Student: The target is a DUF309 domain-containing protein from Sulfurimonas. Its site is a mostly helical surface mixing aromatic, aliphatic and charged side chains.

Target sequence: MSEHKKQLDSFIENLKNKNFYDAHEDIELLWFKRRFEDSDEIKLLKGFINASVSFELYKKGKVEASKKVWQTYLKYRELIHKIDSPHLYMYNLIIEEIQSIKEAQDKIG

Starting 74-residue minibinder: MKEFFKPNDTPEERIVKRSAAAMLVFFAGDRKALEELMREMIRNGEVDYLKEYGRMMDEGDRQKEFLRIVKELQ

Predicted complex (target, then binder):
């Protein structure tokens, strides 16, 4: 329980600091530990993976690849409404942060 | 690309870091780097983790291509 929360906190902090590669690694490790579960929560973690990859691709100038991966995140983000998890509050905070980053990117470019 | 292995990484953490790198280069379109990472993982007996990352991808041509490459390199 607290290990999962600590990793989510690291993910959010890395997102805020624009360390998207490190954020990607944080969330992949969480997914990896629970990869055999067949649940909407694990699919949402896949969404967060795709959001972080999208931001890293954008940062590297791969704008079209970033857009495609972003669409995958948007698909999995909708699972937030179906999830029953003690981490739901944290997932909503993450979605808000991802949205804020995306809006900042769109404003620049 | 920054070196991201740390002395205290567990074998599991190293596998995750390699898989994460493979996914990023795949989406970036760098097929040479992708195959190099995949071959290293296959040599280390880690192909199941590549397959799991492929299953994370949306159904469609990109997922099929990723998994096809994994199969070809086995």
């Amino acid at each position: 329980m607290s290990e999962h929360k600590k990793q989510l906190d690291s993910f959010i902090e890395n997102l805020k600091n624009k360390n998207f590669y490190d954020a990607h690694e944080d969330i992949e490790l969480l997914w990896f530990k629970r990869r055999f579960e067949d649940s909407d929560e694990i699919k949402l973690l896949k969404g967060f993976i795709n959001a972080s990859v999208s931001f890293e691709l954008y940062k590297k100038g791969k704008v079209e690849a970033s857009k495609k991966v972003w669409q995958t995140y948007l698909k999995y983000r909708e699972l937030i409404h179906k999830i029953d998890s003690p981490h739901l509050y944290m997932y909503n905070l993450i979605i808000e942060e991802i949205q804020s980053i995306k809006e900042a990117q769109d404003k620049i470019g | 690309m920054k070196e991201f292995f740390k002395p205290n990484d567990t074998p599991e953490e190293r596998i995750v870091k390699r898989s994460a790198a493979a996914m990023l280069v795949f989406f970036a379109g760098d097929r040479k780097a992708l195959e190099e990472l995949m071959r290293e993982m296959i040599r280390n007996g880690e192909v199941d983790y590549l397959k799991e990352y492929g299953r994370m991808m949306d159904e469609g041509d990109r997922q099929k291509e990723f998994l096809r490459i994994v199969k070809e390199l086995q």

What kind of evidence do we have?

Tutor: Every structure and binding effect here is computed, and none is measured.

Student: Binder Leu24, in helix 1, rests against target Tyr21, Glu56 and Leu57. How does L24K affect the bound state?

Tutor: It is predicted to be greatly destabilised. The variant has no reliable placement on the target, so its contacts are unknown. Putting a charge into a site suited to leucine is probably costly.

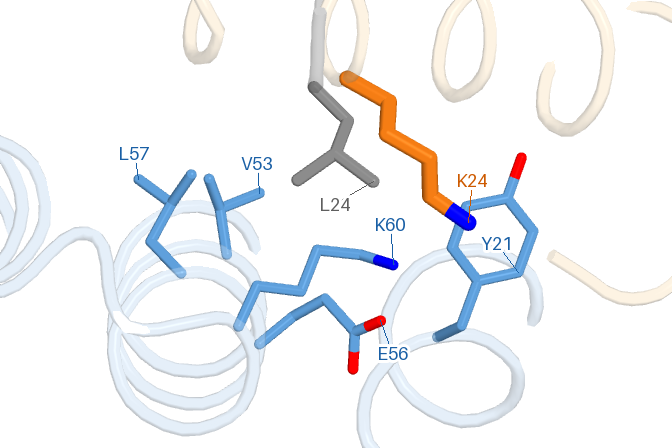
L24K laid onto the earlier design's pose, with the old side chain gray, the new one orange, and target Tyr21, Val53, Glu56, Leu57 and Lys60 blue. Only one of the repeated predictions is pictured each time, with dashes for its possible hydrogen bonds; only those that persist from model to model count as bonds in the text.

Student: Binder Val16, also in helix 1, nestles among target Glu28, Leu29 and Phe32. Is V16F expected to improve, impair or maintain binding?

Tutor: It is expected to impair binding severely. The modelled arrangement is uncertain, but a ring may simply be too large for valine's space.

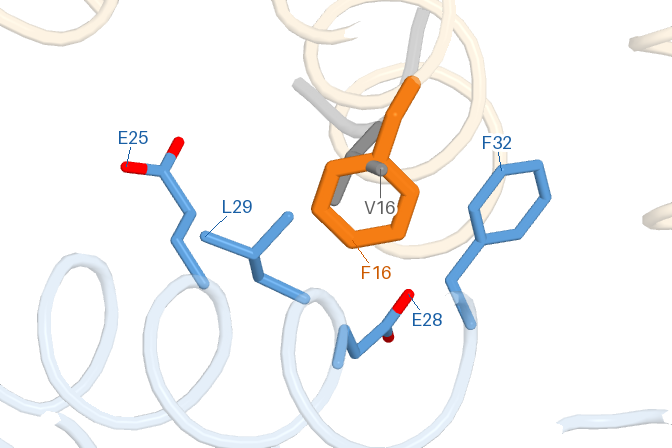
V16F beside target Glu25, Glu28, Leu29 and Phe32.

Student: Binder Glu52, in helix 3, lies against target Arg35. Should E52S bind worse than the best design so far?

Tutor: Yes, it is expected to bind worse. Serine only grazes target Trp31 and Arg35, and binder Arg62 comes near the similarly charged target Lys68. Losing a long, negative side chain beside Arg35 is a plausible cause.

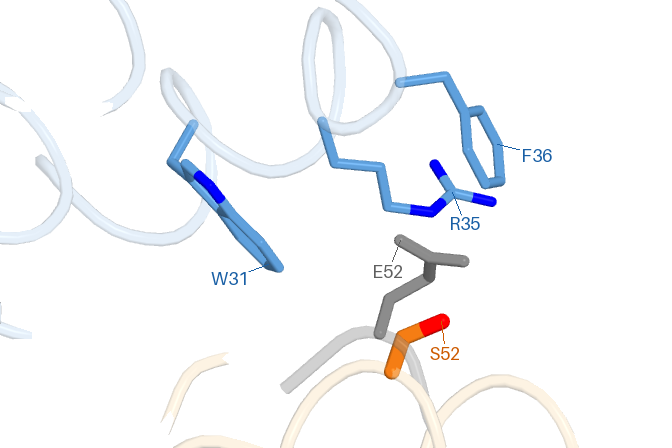
E52S with target Trp31, Arg35 and Phe36.

Student: Binder Ala28, in helix 1, lightly brushes target Leu57 and Lys62. What does A28F do to the bound state?

Tutor: The prediction is a destabilised complex. No dependable binding geometry emerges, so crowding by the larger side chain is only an inference.

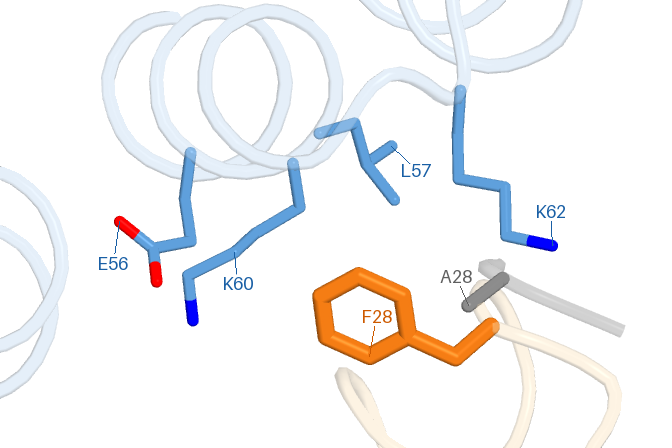
A28F near target Glu56, Leu57, Lys60 and Lys62.

Student: Binder Phe4, in a loop, leans on target Tyr21. What is your estimate for F4Y?

Tutor: It is predicted to maintain binding. Tyrosine keeps the Tyr21 contact, and its hydroxyl appears to add little. The starting sequence remains the best design so far.

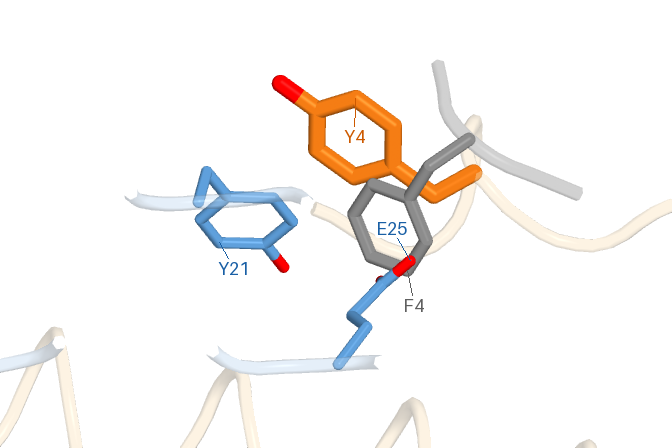
F4Y with target Tyr21 and Glu25.

Student: Binder Glu59, in another loop, has no lasting target contact. Should the E59D design bind worse?

Tutor: No, it is predicted to bind better, and the mutation carries forward. Asp59 also lacks a steady partner, while binder Arg62 approaches target Lys68, a pairing of like charges. These contacts do not explain the gain.

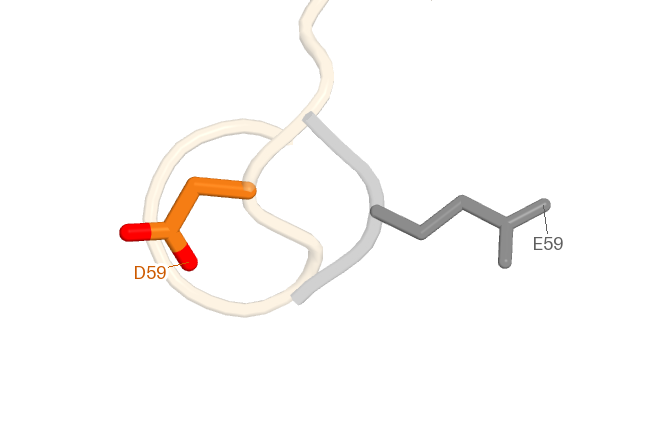
E59D, with no target residue close enough to draw.

Student: Binder Met23, in helix 1, makes no consistent contact either. How would you characterise the impact of M23R?

Tutor: The modelled bound state is stabilised, so M23R is kept. Arg23 forms a salt bridge with target Glu28. Elsewhere, binder Ala20 meets target His24 and binder Asp59 pairs with target Lys68, while binder Leu24 loses target Leu57. The gain probably comes from giving an acidic target residue a positive partner long enough to reach it.

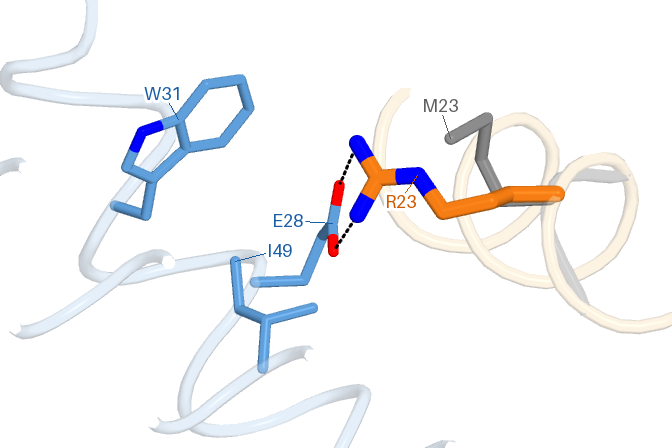
M23R with target Glu28, Trp31 and Ile49.

Student: Binder Ser19, in helix 1, has no regular partner on the target. Is S19L expected to improve, impair or maintain binding?

Tutor: It is predicted to improve binding greatly, and this becomes the best design so far. Leu19 itself only skims target Phe32. However, binder Arg23, Leu24 and Phe27 gain packing against target Ile49, Leu57 and Val53, respectively. The Ala20 and Asp59 contacts just described disappear, as does one between binder Tyr53 and target Phe32. Leucine favors helices more than serine does, so it may steady helix 1 and seat its neighbours better.

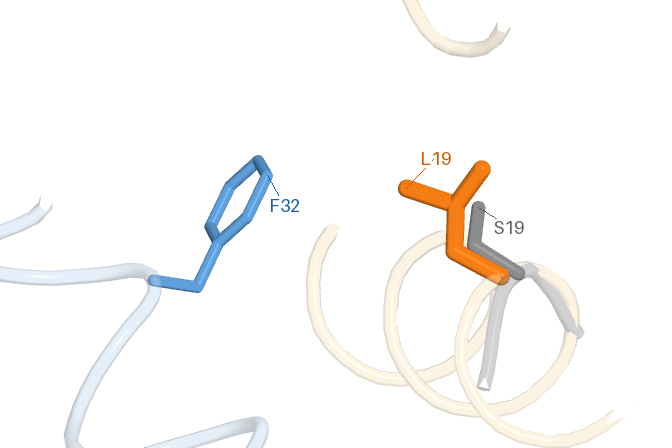
S19L beside target Phe32.

Student: Binder Gln74, at the chain's end, has no stable target contact. Should Q74E bind worse than the best design so far?

Tutor: No, predicted binding is about the same, and Gln74 stays. Glutamate finds no partner either, which probably explains why the added charge matters little.

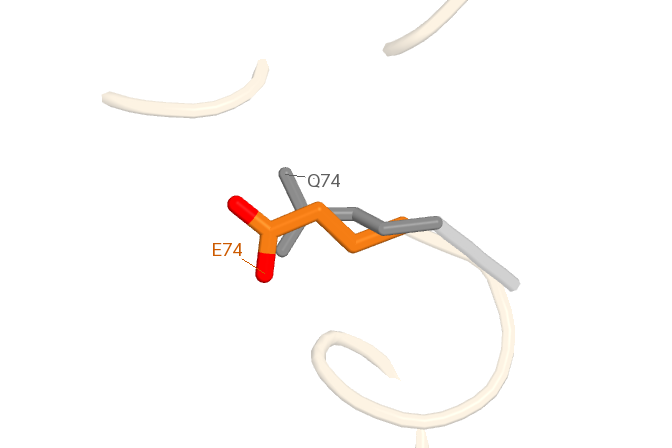
Q74E, with no target residue within drawing range.

Student: Binder Phe4 now just grazes target Glu25. How does F4K affect the bound state?

Tutor: The computed stability is essentially unaltered, so the mutation is not kept. Lys4 makes a salt bridge with target Asp22, but on a loop that attraction may barely repay the cost of shedding water and restraining lysine.

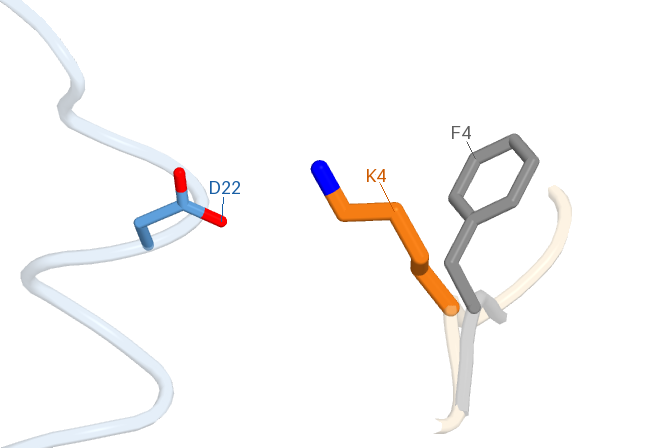
F4K with target Asp22.

Student: Binder Phe27, in helix 1, sits against target Val53 and Val69. What do you estimate for F27L?

Tutor: It is expected to maintain binding, and Phe27 stays. Leucine touches both valines. Binder Ala20 gains packing and a backbone hydrogen bond with target His24, and binder Leu24 reaches target Val53, without a net predicted benefit. An aromatic ring seems unnecessary here.

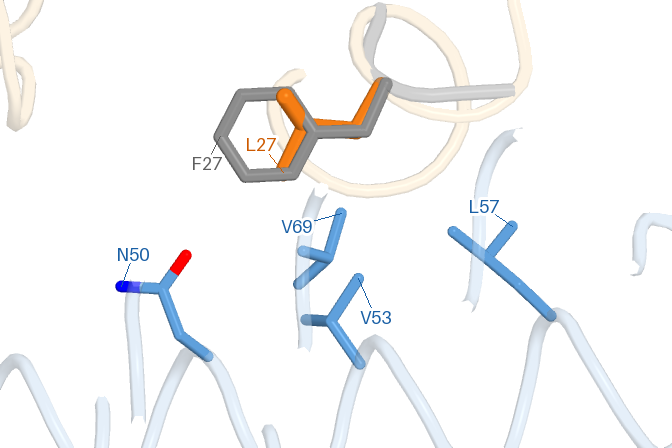
F27L among target Asn50, Val53, Leu57 and Val69.

Student: Binder Ala20, in helix 1, rests on target Glu28. Should the A20N design bind worse?

Tutor: Yes, far worse in the prediction. Asn20 hydrogen-bonds to target His24 and Glu28 and presses against both, as well as Glu25. Binder Leu19 gains packing with target Phe32, and binder Asp59 and Arg62 engage target Lys68. Yet binder Arg23 loses target Ile49, binder Tyr53 loses target Trp31, and binder Asp58 loses its hydrogen bond to target Asn50. Fitting a larger, polar group here probably disturbs the surrounding interface more than the new bonds repay.

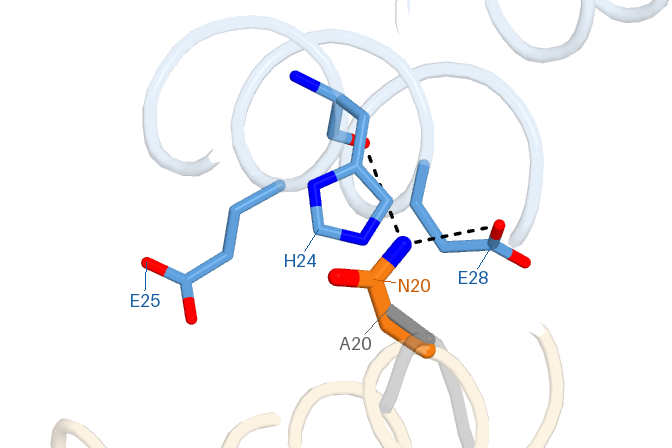
A20N with target His24, Glu25 and Glu28.

Student: What does A20R, replacing that same alanine against target Glu28, do to the bound state?

Tutor: It is predicted to be destabilised, so Ala20 stays. Arg20 stretches along target Tyr21, His24, Glu25 and Glu28 and forms a salt bridge with Glu56. Binder Lys17 pairs with target Glu25 and binder Leu19 settles against target Phe32, but binder Leu24 loses target Tyr21. Both replacements suggest a preference for a small residue, with flexible arginine perhaps accommodated more easily than asparagine.

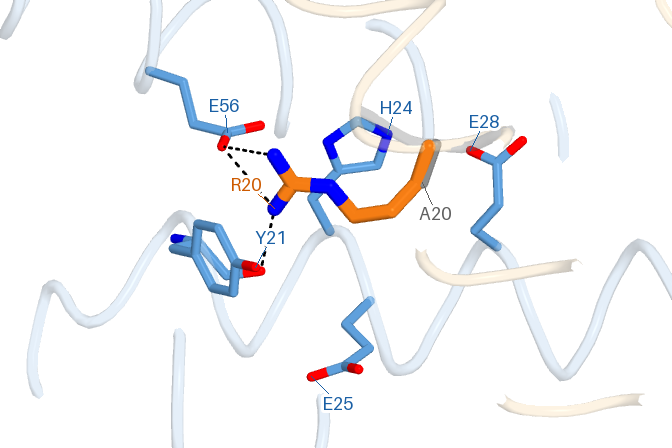
A20R with target Tyr21, His24, Glu25, Glu28 and Glu56.

Student: Returning to binder Phe4 and its faint contact with target Glu25, is F4P expected to improve, impair or maintain binding?

Tutor: It is predicted to maintain binding and is not carried forward. Proline has no persistent target contact. With tyrosine and lysine also tolerated, this position appears to contribute little.

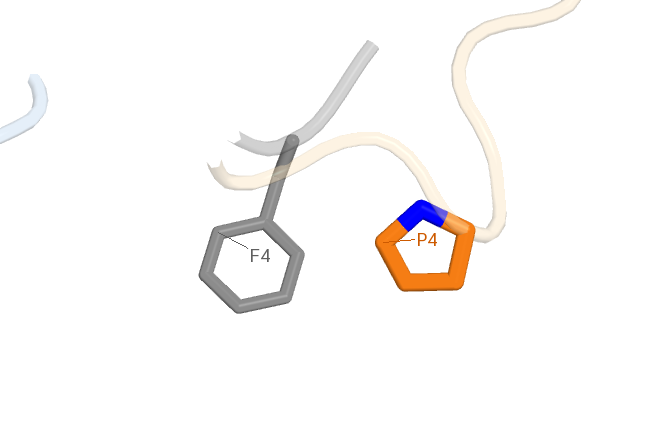
F4P, with the old binder laid onto the new pose and no target residue near enough to draw.

Student: Binder Phe27 still lies against target Val53 and Val69. Should F27A bind worse than the best design so far?

Tutor: No, it is expected to bind about as well, and Phe27 remains. Alanine makes only glancing contact with target Val53, Leu57, Ala65 and Val69. Together with the leucine result, this suggests that the ring's packing adds little overall.

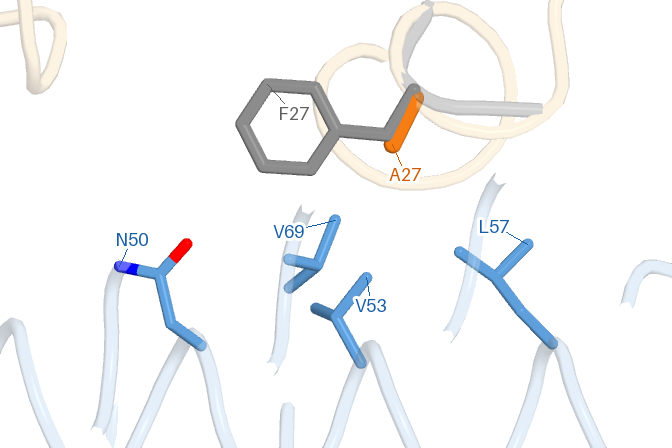
F27A among target Asn50, Val53, Leu57 and Val69.

Student: Binder Met56, in helix 3, contacts target Trp31, Arg35 and Phe36 and has a backbone hydrogen bond to target Lys46. How would you characterise the impact of M56F?

Tutor: The modelled bound state is about as stable, so Met56 stays. Phenylalanine preserves all those contacts, suggesting that either large hydrophobic side chain can cover this patch.

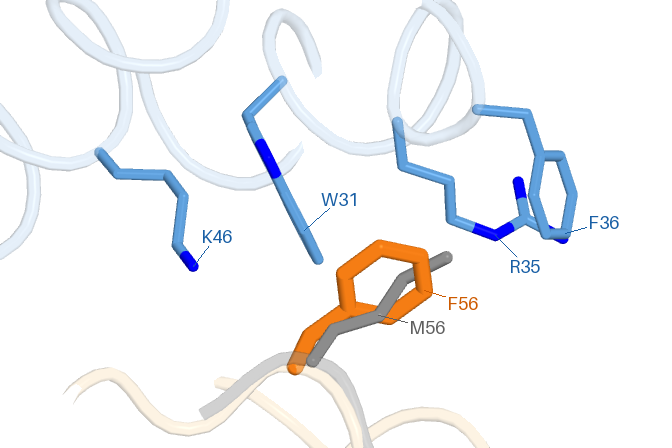
M56F with target Trp31, Arg35, Phe36 and Lys46.

Student: Which design is best overall?

Tutor: S19L+M23R+E59D, which is predicted to bind far better than the start and has a confidently modelled interface.

Its sequence is: MKEFFKPNDTPEERIVKRLAAARLVFFAGDRKALEELMREMIRNGEVDYLKEYGRMMDDGDRQKEFLRIVKELQ

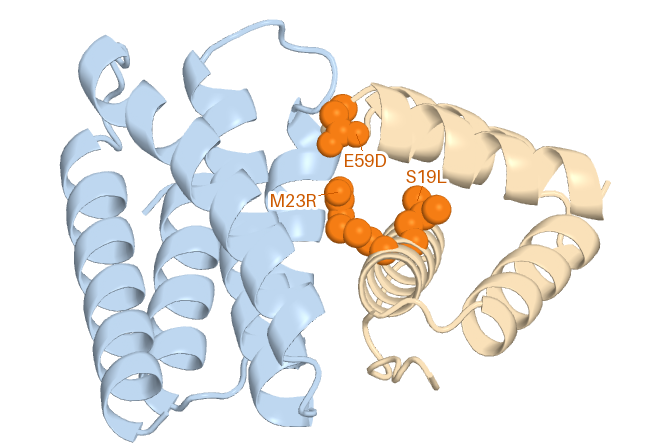
The final complex, with the target pale blue, the binder pale orange, and the side chains changed by S19L+M23R+E59D as orange spheres.

Student: What does this target want from a binder?

Tutor: Along binder helix 1, the predictions favor compact Val16 against target Leu29 and Phe32, small Ala20 and positive Arg23 at target Glu28, and hydrophobic Leu24 against target Tyr21 and Leu57. They also favor leucine at binder position 19, possibly for helix support.

Further along, they favor acidic binder Glu52 beside target Arg35 and, for unclear reasons, binder Asp59. Methionine or phenylalanine serves at binder position 56. The modelled interface also includes binder Tyr49 on target Phe32, binder Tyr53 on target Glu28 and Trp31, and binder Asp58 with target Lys46, Asn50 and Tyr76, although no mutation tests their importance.

Binder positions 4, 27 and 74 tolerate the replacements tried. The predictions argue against bulky rings at binder positions 16 and 28, larger polar residues at 20, lysine at 24 and serine at 52. Extra hydrogen bonds or salt bridges do not guarantee better predicted binding, particularly when existing packing is lost.